# Substitutions in a Helical Minibinder Against an AraC/XylS-Type Protein

The surface covered by the binder was almost entirely helical, a stretch of nonpolar side chains interspersed with charged ones. It belonged to an HTH araC/xylS-type domain-containing protein from an Acidobacteriota bacterium.

Target sequence: MSYDPRLLFAQICVHLDQTPARSLVDLSREFQVAARTIQGVVAEMTGGGKFTSFRDDILIARLTRLFLAQPNSPIKEISFELGYKSSRTFARAVRRAFGASPAELRKQIATDIAGQHAHRPRSAAAKTH

The binder had 63 residues, forming two helices joined by a loop.

Starting sequence: MSLREYRKRRRRILRRIIIFFLLDDAKELLSSGEEPTEDAFEEFKERVKGYYEIIEEIEKLLE

The predicted pose of the binder on its target:
């Protein structure tokens, strides 16, 4: 099927959301598009952002959802689900993206859920009725 | 925890929420069985640019 350039950014988003471990080279190969084209569309859509920073944002967002859905799953299994070949490579990626270990991020997410925040419609039923 | 650390955590939460919306919009654009219209593509582009403008404003207000 021919590739529609208008869909490239959306396809990058979905592929990184599925497997954040994918590199620029991986996506270039999968989409049959030069790496510089991927960098260019990311920069255009994000107001000058770099691919690595964009992937890091998606990694942390995806990982947050996984830790919410599977709060007791071993970090090793989560790393494999995200496409990482080793726990060490995964931990380095999370430290680059977030500044802490995966375990520390999971702990922070659990703490943040306890806080009152508008991202959940006051539905924790903790709001006054 | 310090006020500075609390504000940093709040900023990180907001950024993640905005990325959630961006990812949902990308999935929606691709999930159509039909070719999206030019208006649909332009709307998607404008929404994403808006998300990153919001991210920039959050970074300014908190630091």
């Amino acid at each position: 099927m021919s590739y529609d350039p208008r869909l490239l950014f959306a396809q990058i988003c979905v592929h990184l959301d599925q497997t954040p471990a994918r590199s620029l080279v991986d996506l270039s190969r999968e989409f049959q598009v030069a790496a510089r084209t991927i960098q260019g569309v990311v920069a255009e859509m994000t107001g000058g952002g770099k691919f690595t920073s964009f992937r890091d944002d998606i990694l942390i967002a995806r990982l947050t959802r996984l830790f919410l859905a599977q709060p007791n799953s071993p970090i090793k299994e989560i790393s494999f689900e995200l496409g990482y070949k080793s726990s060490r490579t995964f931990a380095r990626a999370v430290r680059r993206a977030f500044g802490a270990s995966p375990a520390e991020l999971r702990k922070q997410i659990a703490t943040d859920i306890a806080g009152q925040h508008a991202h959940r419609p006051r539905s924790a039923a903790a709001k006054t009725h | 925890m310090s006020l500075r650390e609390y504000r940093k955590r709040r900023r990180r939460i907001l950024r993640r929420i905005i990325i959630f919306f961006l990812l949902d919009d990308a999935k929606e654009l691709l999930s159509s069985g039909e070719e999206p219209t030019e208006d649909a593509f332009e709307e998607f582009k404008e929404r994403v640019k808006g998300y990153y403008e919001i991210i920039e404003e959050i970074e300014k207000l908190l630091e």

All structures were predicted by computer, and all outcomes were calculated from their interfaces rather than measured. Each mutant was made from, and compared with, the best binder so far, called the reference. Residues belong to the binder unless assigned to the target.

## The second helix and the middle of the first

The first mutant combined p.Phe41Asp and p.Lys49Arg. Phe41 had rested against target Arg6 and Leu7, while Lys49 only grazed target Glu44 and Met45. The predicted effect was negative. Arg49 gained a salt bridge to target Glu44, but Asp41 lost target Leu7, suggesting that the new charge pair did not repay the loss of nonpolar surface.

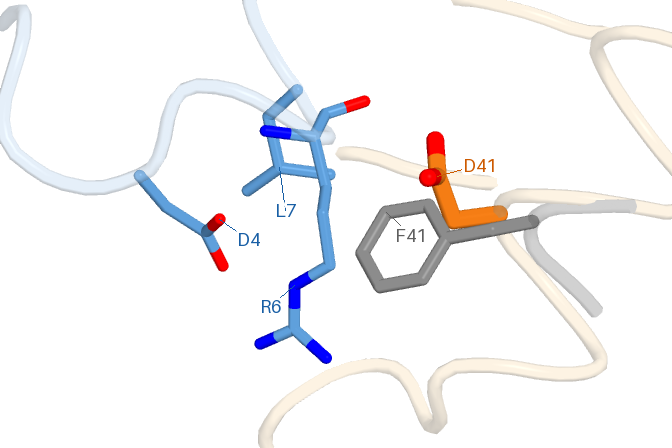
The p.Phe41Asp site, with the old side chain gray, the new one orange, and target Asp4, Arg6 and Leu7 blue. Throughout, dashed lines are the polar contacts of just the one model drawn; the discussion ignores those that don't recur across predictions.

Next came p.Ile17Leu, p.Ile19Asn, p.Ala26Leu and p.Glu38Gln. Ile17 had no steady partner; Ile19 touched target Asp57, Ile58 and Ala61, Ala26 faced target Ala10 and Cys13, and Glu38 paired with target Arg6. This mutant was expected to be a far weaker binder. It could not be placed reliably, perhaps because Leu26 was too bulky or Asn19 too polar.

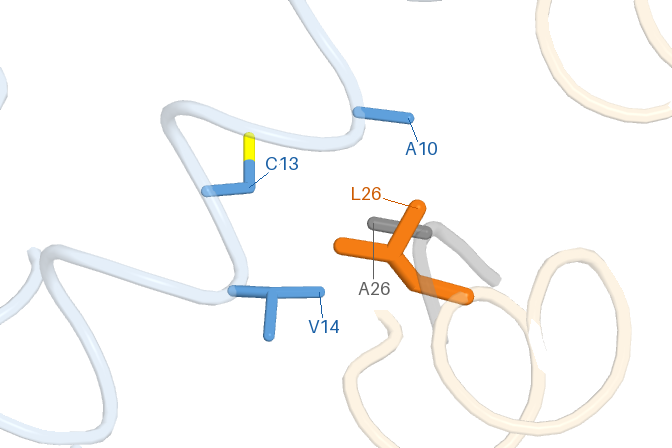
The p.Ala26Leu site beside target Ala10, Cys13 and Val14.

Another mutant joined p.Phe20Val, p.Ala26Glu, p.Leu30Met and p.Glu35Arg. On either side of Ala26, Phe20 had covered target Ala61, Thr64 and Arg65, and Leu30 target Leu7, Ala10, Gln11 and Val14. Glu35 paired with target Arg6. The set was predicted to destabilize the complex greatly. No dependable arrangement emerged; forcing a charge into alanine's small space was one possible cause.

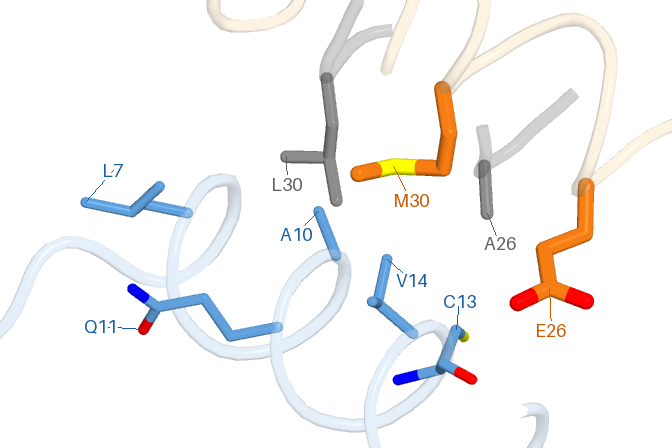
The p.Leu30Met and p.Ala26Glu sites with target Leu7, Ala10, Gln11, Cys13 and Val14.

## Polar and nonpolar contacts along the first helix

The pair p.Arg12Leu and p.Arg15Lys replaced, respectively, a hydrogen-bond donor to the backbone of target Phe98 and a salt-bridge partner of target Asp57. Predicted affinity was essentially unchanged, and the reference stayed. Lys15 preserved the bridge while Leu12 lost contact, so the backbone bond appeared dispensable.

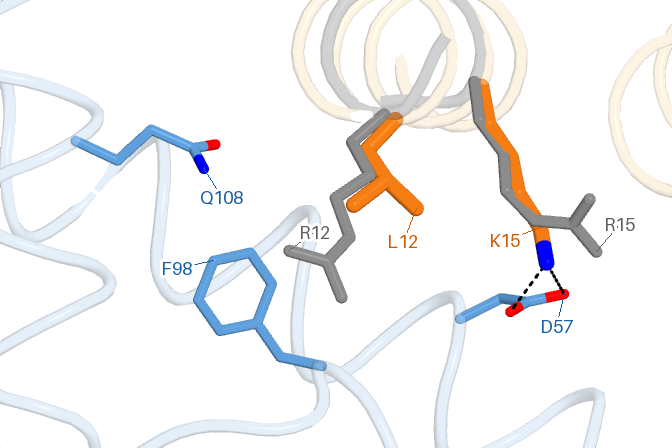
The p.Arg15Lys and p.Arg12Leu sites with target Asp57, Phe98 and Gln108.

In the mutant carrying p.Arg10Met and p.Phe20Asn, only the phenylalanine had held steady contacts, with target Ala61, Thr64 and Arg65. The predicted effect was positive, and this became the reference. Asn20 hydrogen-bonded to target Arg65, while Met10 stayed clear. An amide probably suited that charged neighbor better than a ring did, although neither substitution was tested alone.

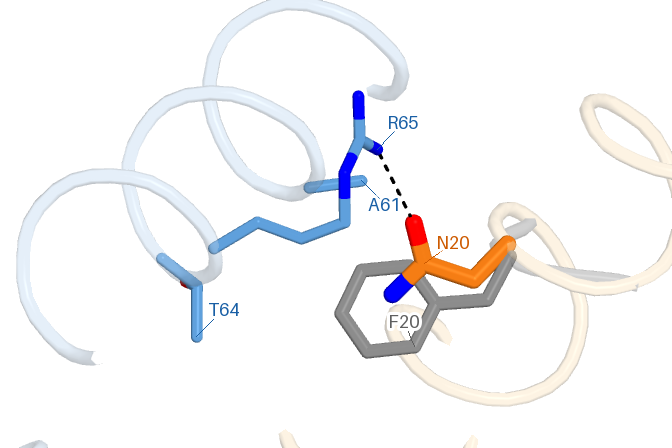
The p.Phe20Asn site beside target Ala61, Thr64 and Arg65.

The substitutions p.Leu23Asn and p.Glu38Val altered a leucine lying against target Cys13, Asp17 and Ile58, and a partner of target Arg6. They were expected to reduce affinity. Asn23 hydrogen-bonded to target Asp17 but left its other neighbors, and Val38 lost the salt bridge. The new bond apparently could not offset these losses.

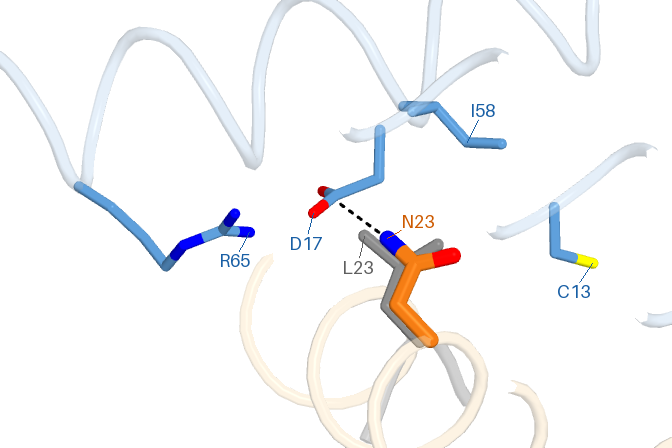
The p.Leu23Asn site among target Cys13, Asp17, Ile58 and Arg65.

The same leucine changed in p.Leu23Ile, accompanied by p.Tyr52Trp at a ring touching target Thr46 and Phe54. The predicted effect was neutral, and neither was kept. Both new side chains retained the old partners, suggesting that these sites accepted different hydrophobic shapes.

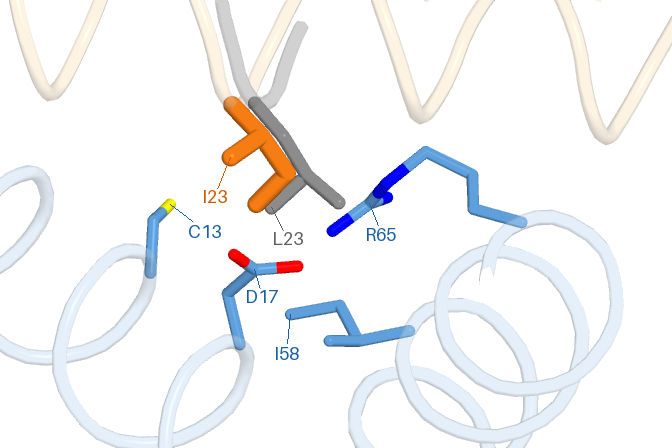
The p.Leu23Ile site among target Cys13, Asp17, Ile58 and Arg65.

## Around target Phe54, Asp57 and Asp112

With p.Ile19Lys and p.Lys49Leu, the changes fell on the isoleucine spanning target Asp57, Ile58 and Ala61, and on an unengaged lysine. The pair was expected to hurt badly. Leu49 reached target Met45, but Lys19 kept only target Ala61 and formed no salt bridge. Position 19 probably needed nonpolar bulk, despite the nearby acid.

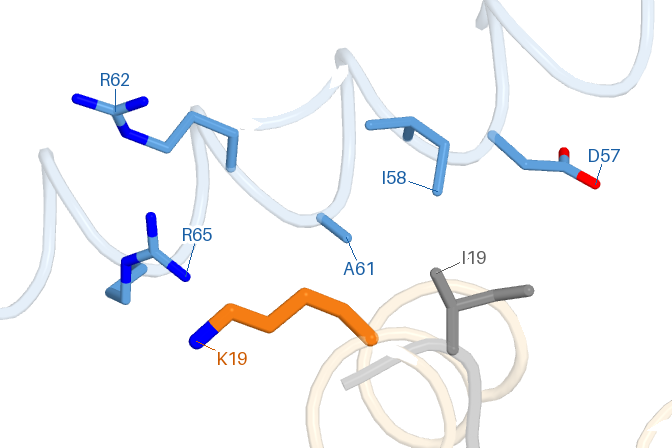
The p.Ile19Lys site with target Asp57, Ile58, Ala61, Arg62 and Arg65.

The next mutant carried p.Arg15His, p.Asn20Gln, p.Lys49Leu and p.Tyr52His. Arg15 had paired with target Asp57, Asn20 bonded to target Arg65, Lys49 was free, and Tyr52 met target Thr46 and Phe54. A weaker binder was predicted. Gln20 kept its bond and Leu49 touched target Met45, but His15 exchanged the salt bridge for a hydrogen bond and His52 lost target Phe54. Either histidine could have been responsible.

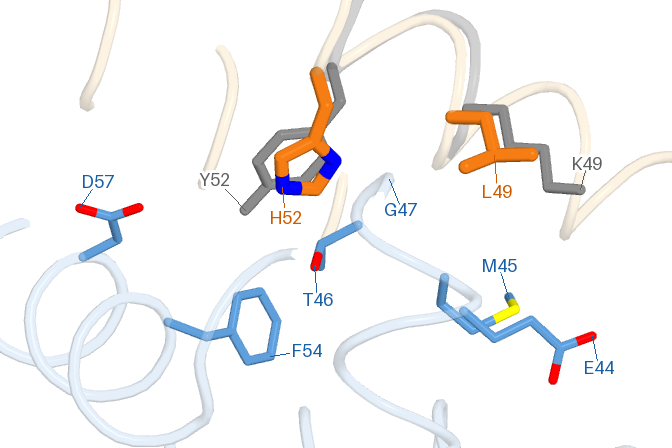
The p.Tyr52His and p.Lys49Leu sites near target Met45, Thr46 and Phe54.

Salt bridges to target Asp112 and Arg6 were the respective sites of p.Arg9His and p.Glu38Gln. Little change in affinity was predicted, so the reference stood. Both bridges became hydrogen bonds to the same partners, implying that neither charge was essential.

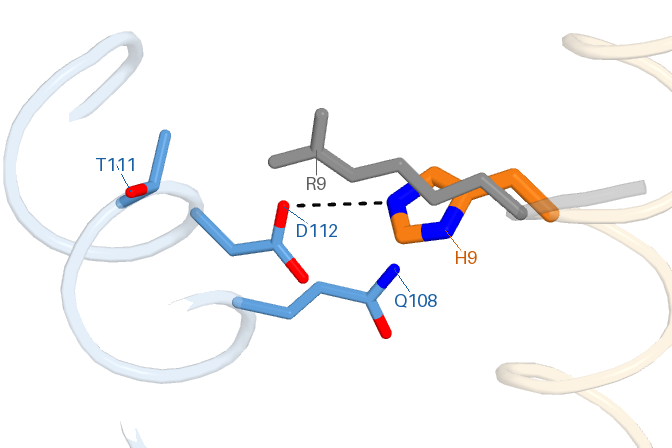
The p.Arg9His site beside target Gln108, Thr111 and Asp112.

A further mutant combined p.Ile19Phe, p.Leu29Tyr, p.Glu38Ile and p.Val48Tyr. Ile19 had occupied the patch around target Ile58, Leu29 touched target Leu7, Glu38 paired with target Arg6, and Val48 met target Phe9 and Met45. The predicted effect was strongly negative. The binder's position became uncertain, possibly because the aromatic rings overfilled spaces suited to smaller side chains.

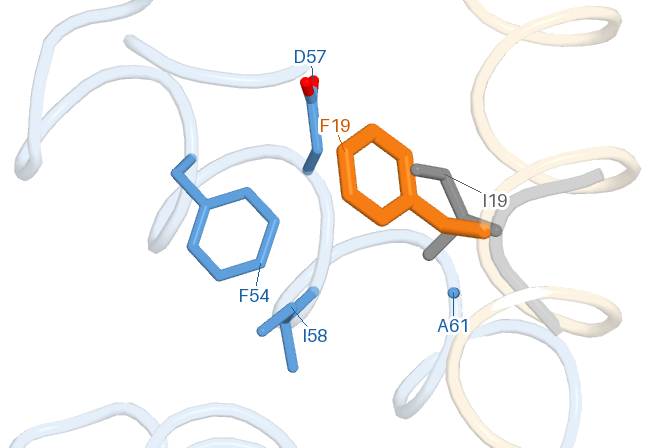
The p.Ile19Phe site with target Phe54, Asp57, Ile58 and Ala61.

## The loop and the faces of both helices

The set p.Leu14Lys, p.Glu35Ile, p.Lys45Glu and p.Tyr52Phe followed. Leu14 had been unengaged, Glu35 lay near target Asp4 and Arg6, Lys45 touched target Met45, and Tyr52 met target Thr46 and Phe54. The set was expected neither to help nor to hurt, and was dropped. The binder shifted, Glu45 added contact with target Arg6, and Phe52 retained its neighbors. Ile35 shed both an attraction and a repulsion, which may have cancelled.

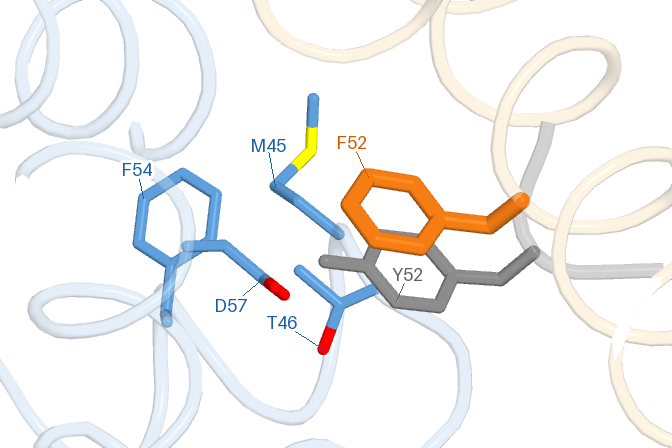
The p.Tyr52Phe site with target Met45, Thr46, Phe54 and Asp57.

Then came p.Arg9Asn, p.Arg12Tyr, p.Leu30Phe and p.Phe41Tyr, at residues that had contacted, in order, the target's Asp112, Phe98, Leu7-to-Val14 patch and Arg6. They were predicted to destabilize the complex. Tyr41 added target Leu7, but Asn9 and Tyr12 scarcely reached the target. Phe30 kept its partners while Ala26 lost its own, as though the larger ring had propped the helix away.

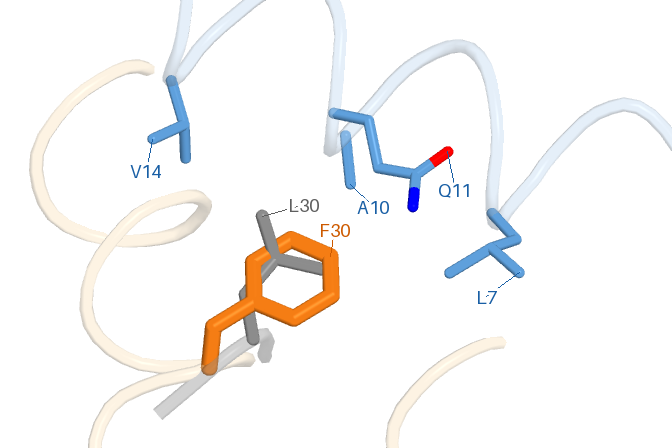
The p.Leu30Phe site against target Leu7, Ala10, Gln11 and Val14.

In p.Ile13Val and p.Leu22Arg, the outgoing isoleucine had touched target Asp112, and the leucine target Cys13 and Phe54. Affinity was expected to fall sharply. No trustworthy complex was obtained, but a long, charged arginine at a nonpolar site seemed the likelier cause.

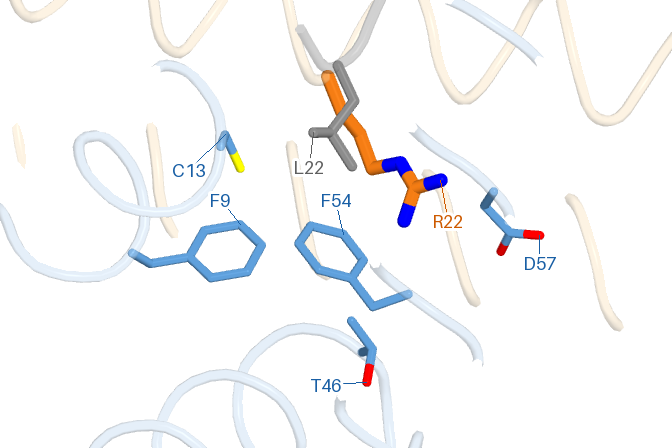
The p.Leu22Arg site among target Phe9, Cys13, Thr46, Phe54 and Asp57.

That leucine changed again in a mutant bearing p.Leu22Met, p.Leu29Lys, p.Glu35Asp and p.Lys45Ala. The latter three positions had engaged target Leu7, Arg6 and Met45, respectively. The combination was expected to hurt. Met22 added target Phe9 and Ala45 added target Arg6, but Lys29 and Asp35 disengaged. Those losses may have outweighed the gains.

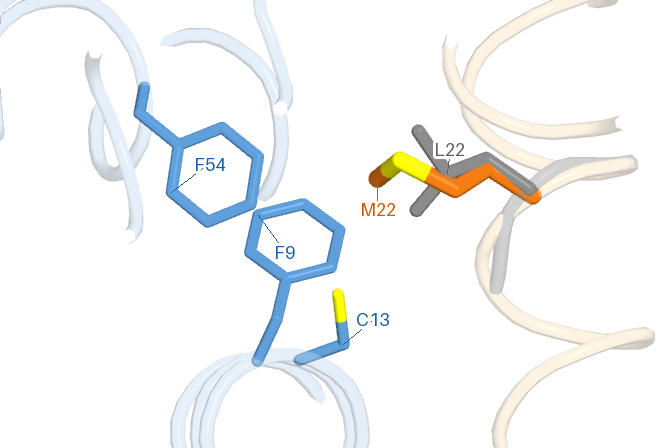
The p.Leu22Met site beside target Phe9, Cys13 and Phe54.

The substitutions p.Ala40Glu, p.Phe41Leu, p.Tyr52Phe and p.Ile54Leu all lay in the second helix. Ala40 and Ile54 had lacked steady partners; Phe41 touched target Arg6, and Tyr52 target Thr46 and Phe54. This mutant was predicted to stabilize the complex and became the reference. Leu41 reached target Leu7, Phe52 kept its neighbors, and the unchanged Glu42 gained a salt bridge to target Arg6. The helix may have seated better, but other contacts were lost, and no single substitution could be credited.

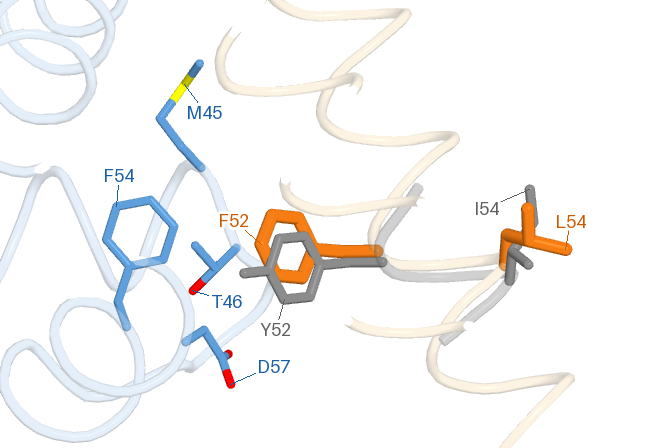
The p.Tyr52Phe and p.Ile54Leu sites with target Met45, Thr46, Phe54 and Asp57.

Another mutant brought together p.Asn20Gln, p.Ala26Tyr, p.Glu38Asp and p.Val48Leu. Asn20 had bonded to target Arg65, Ala26 faced target Ala10 and Cys13, Glu38 paired with target Arg6, and Val48 met target Phe9 and Met45. A much weaker binder was expected. Its placement was unreliable, as with every mutant that enlarged Ala26, making crowding there a plausible explanation.

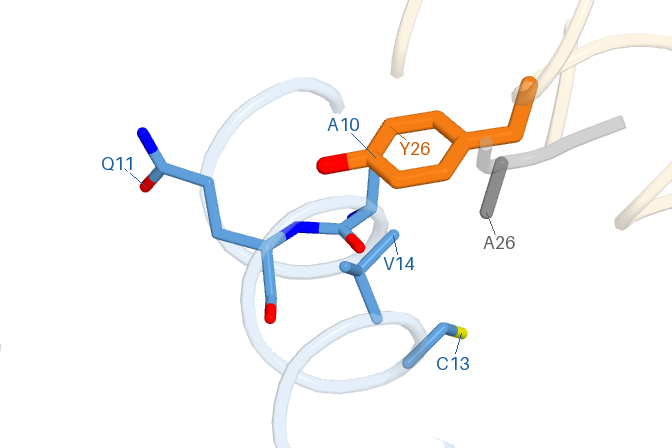
The p.Ala26Tyr site, with the mutant laid onto the reference's pose, near target Ala10, Gln11, Cys13 and Val14.

## The interface as a whole

The best design carried p.Arg10Met, p.Phe20Asn, p.Ala40Glu, p.Phe41Leu, p.Tyr52Phe and p.Ile54Leu. Its interface was modelled with confidence, and it was expected to be a far stronger binder than the starting design.

Final sequence: MSLREYRKRMRRILRRIIINFLLDDAKELLSSGEEPTEDELEEFKERVKGYFELIEEIEKLLE

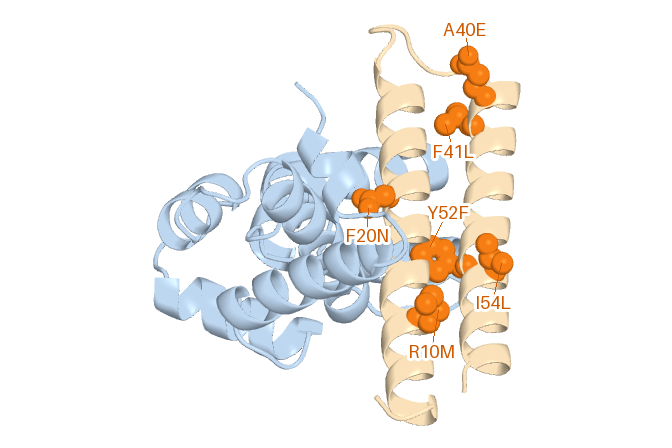
The final complex, with the target pale blue, the binder pale orange, and side chains that differ from the start as orange spheres.

The predictions favored a hydrophobic strip of moderate side chains on the first helix: Ile19, Leu22, leucine or isoleucine at 23, and Leu30, with a small alanine at 26. On the second helix, Leu41, Phe44, Val48 and a large aromatic at 52 extended the strip across target Leu7, Phe9, Met45 and Phe54. Around it, they favored an amide at 20 for target Arg65, a positive charge at 15 for target Asp57, and acidic or hydrogen-bonding partners for target Arg6.

They disfavored polar or charged replacements at 19, 22, 23 and 41, anything larger at 26, and aromatic bulk at 19, 30 or 48. Because every mutant combined substitutions, these preferences remained inferences, best supported where the pattern recurred, at positions 19 and 26.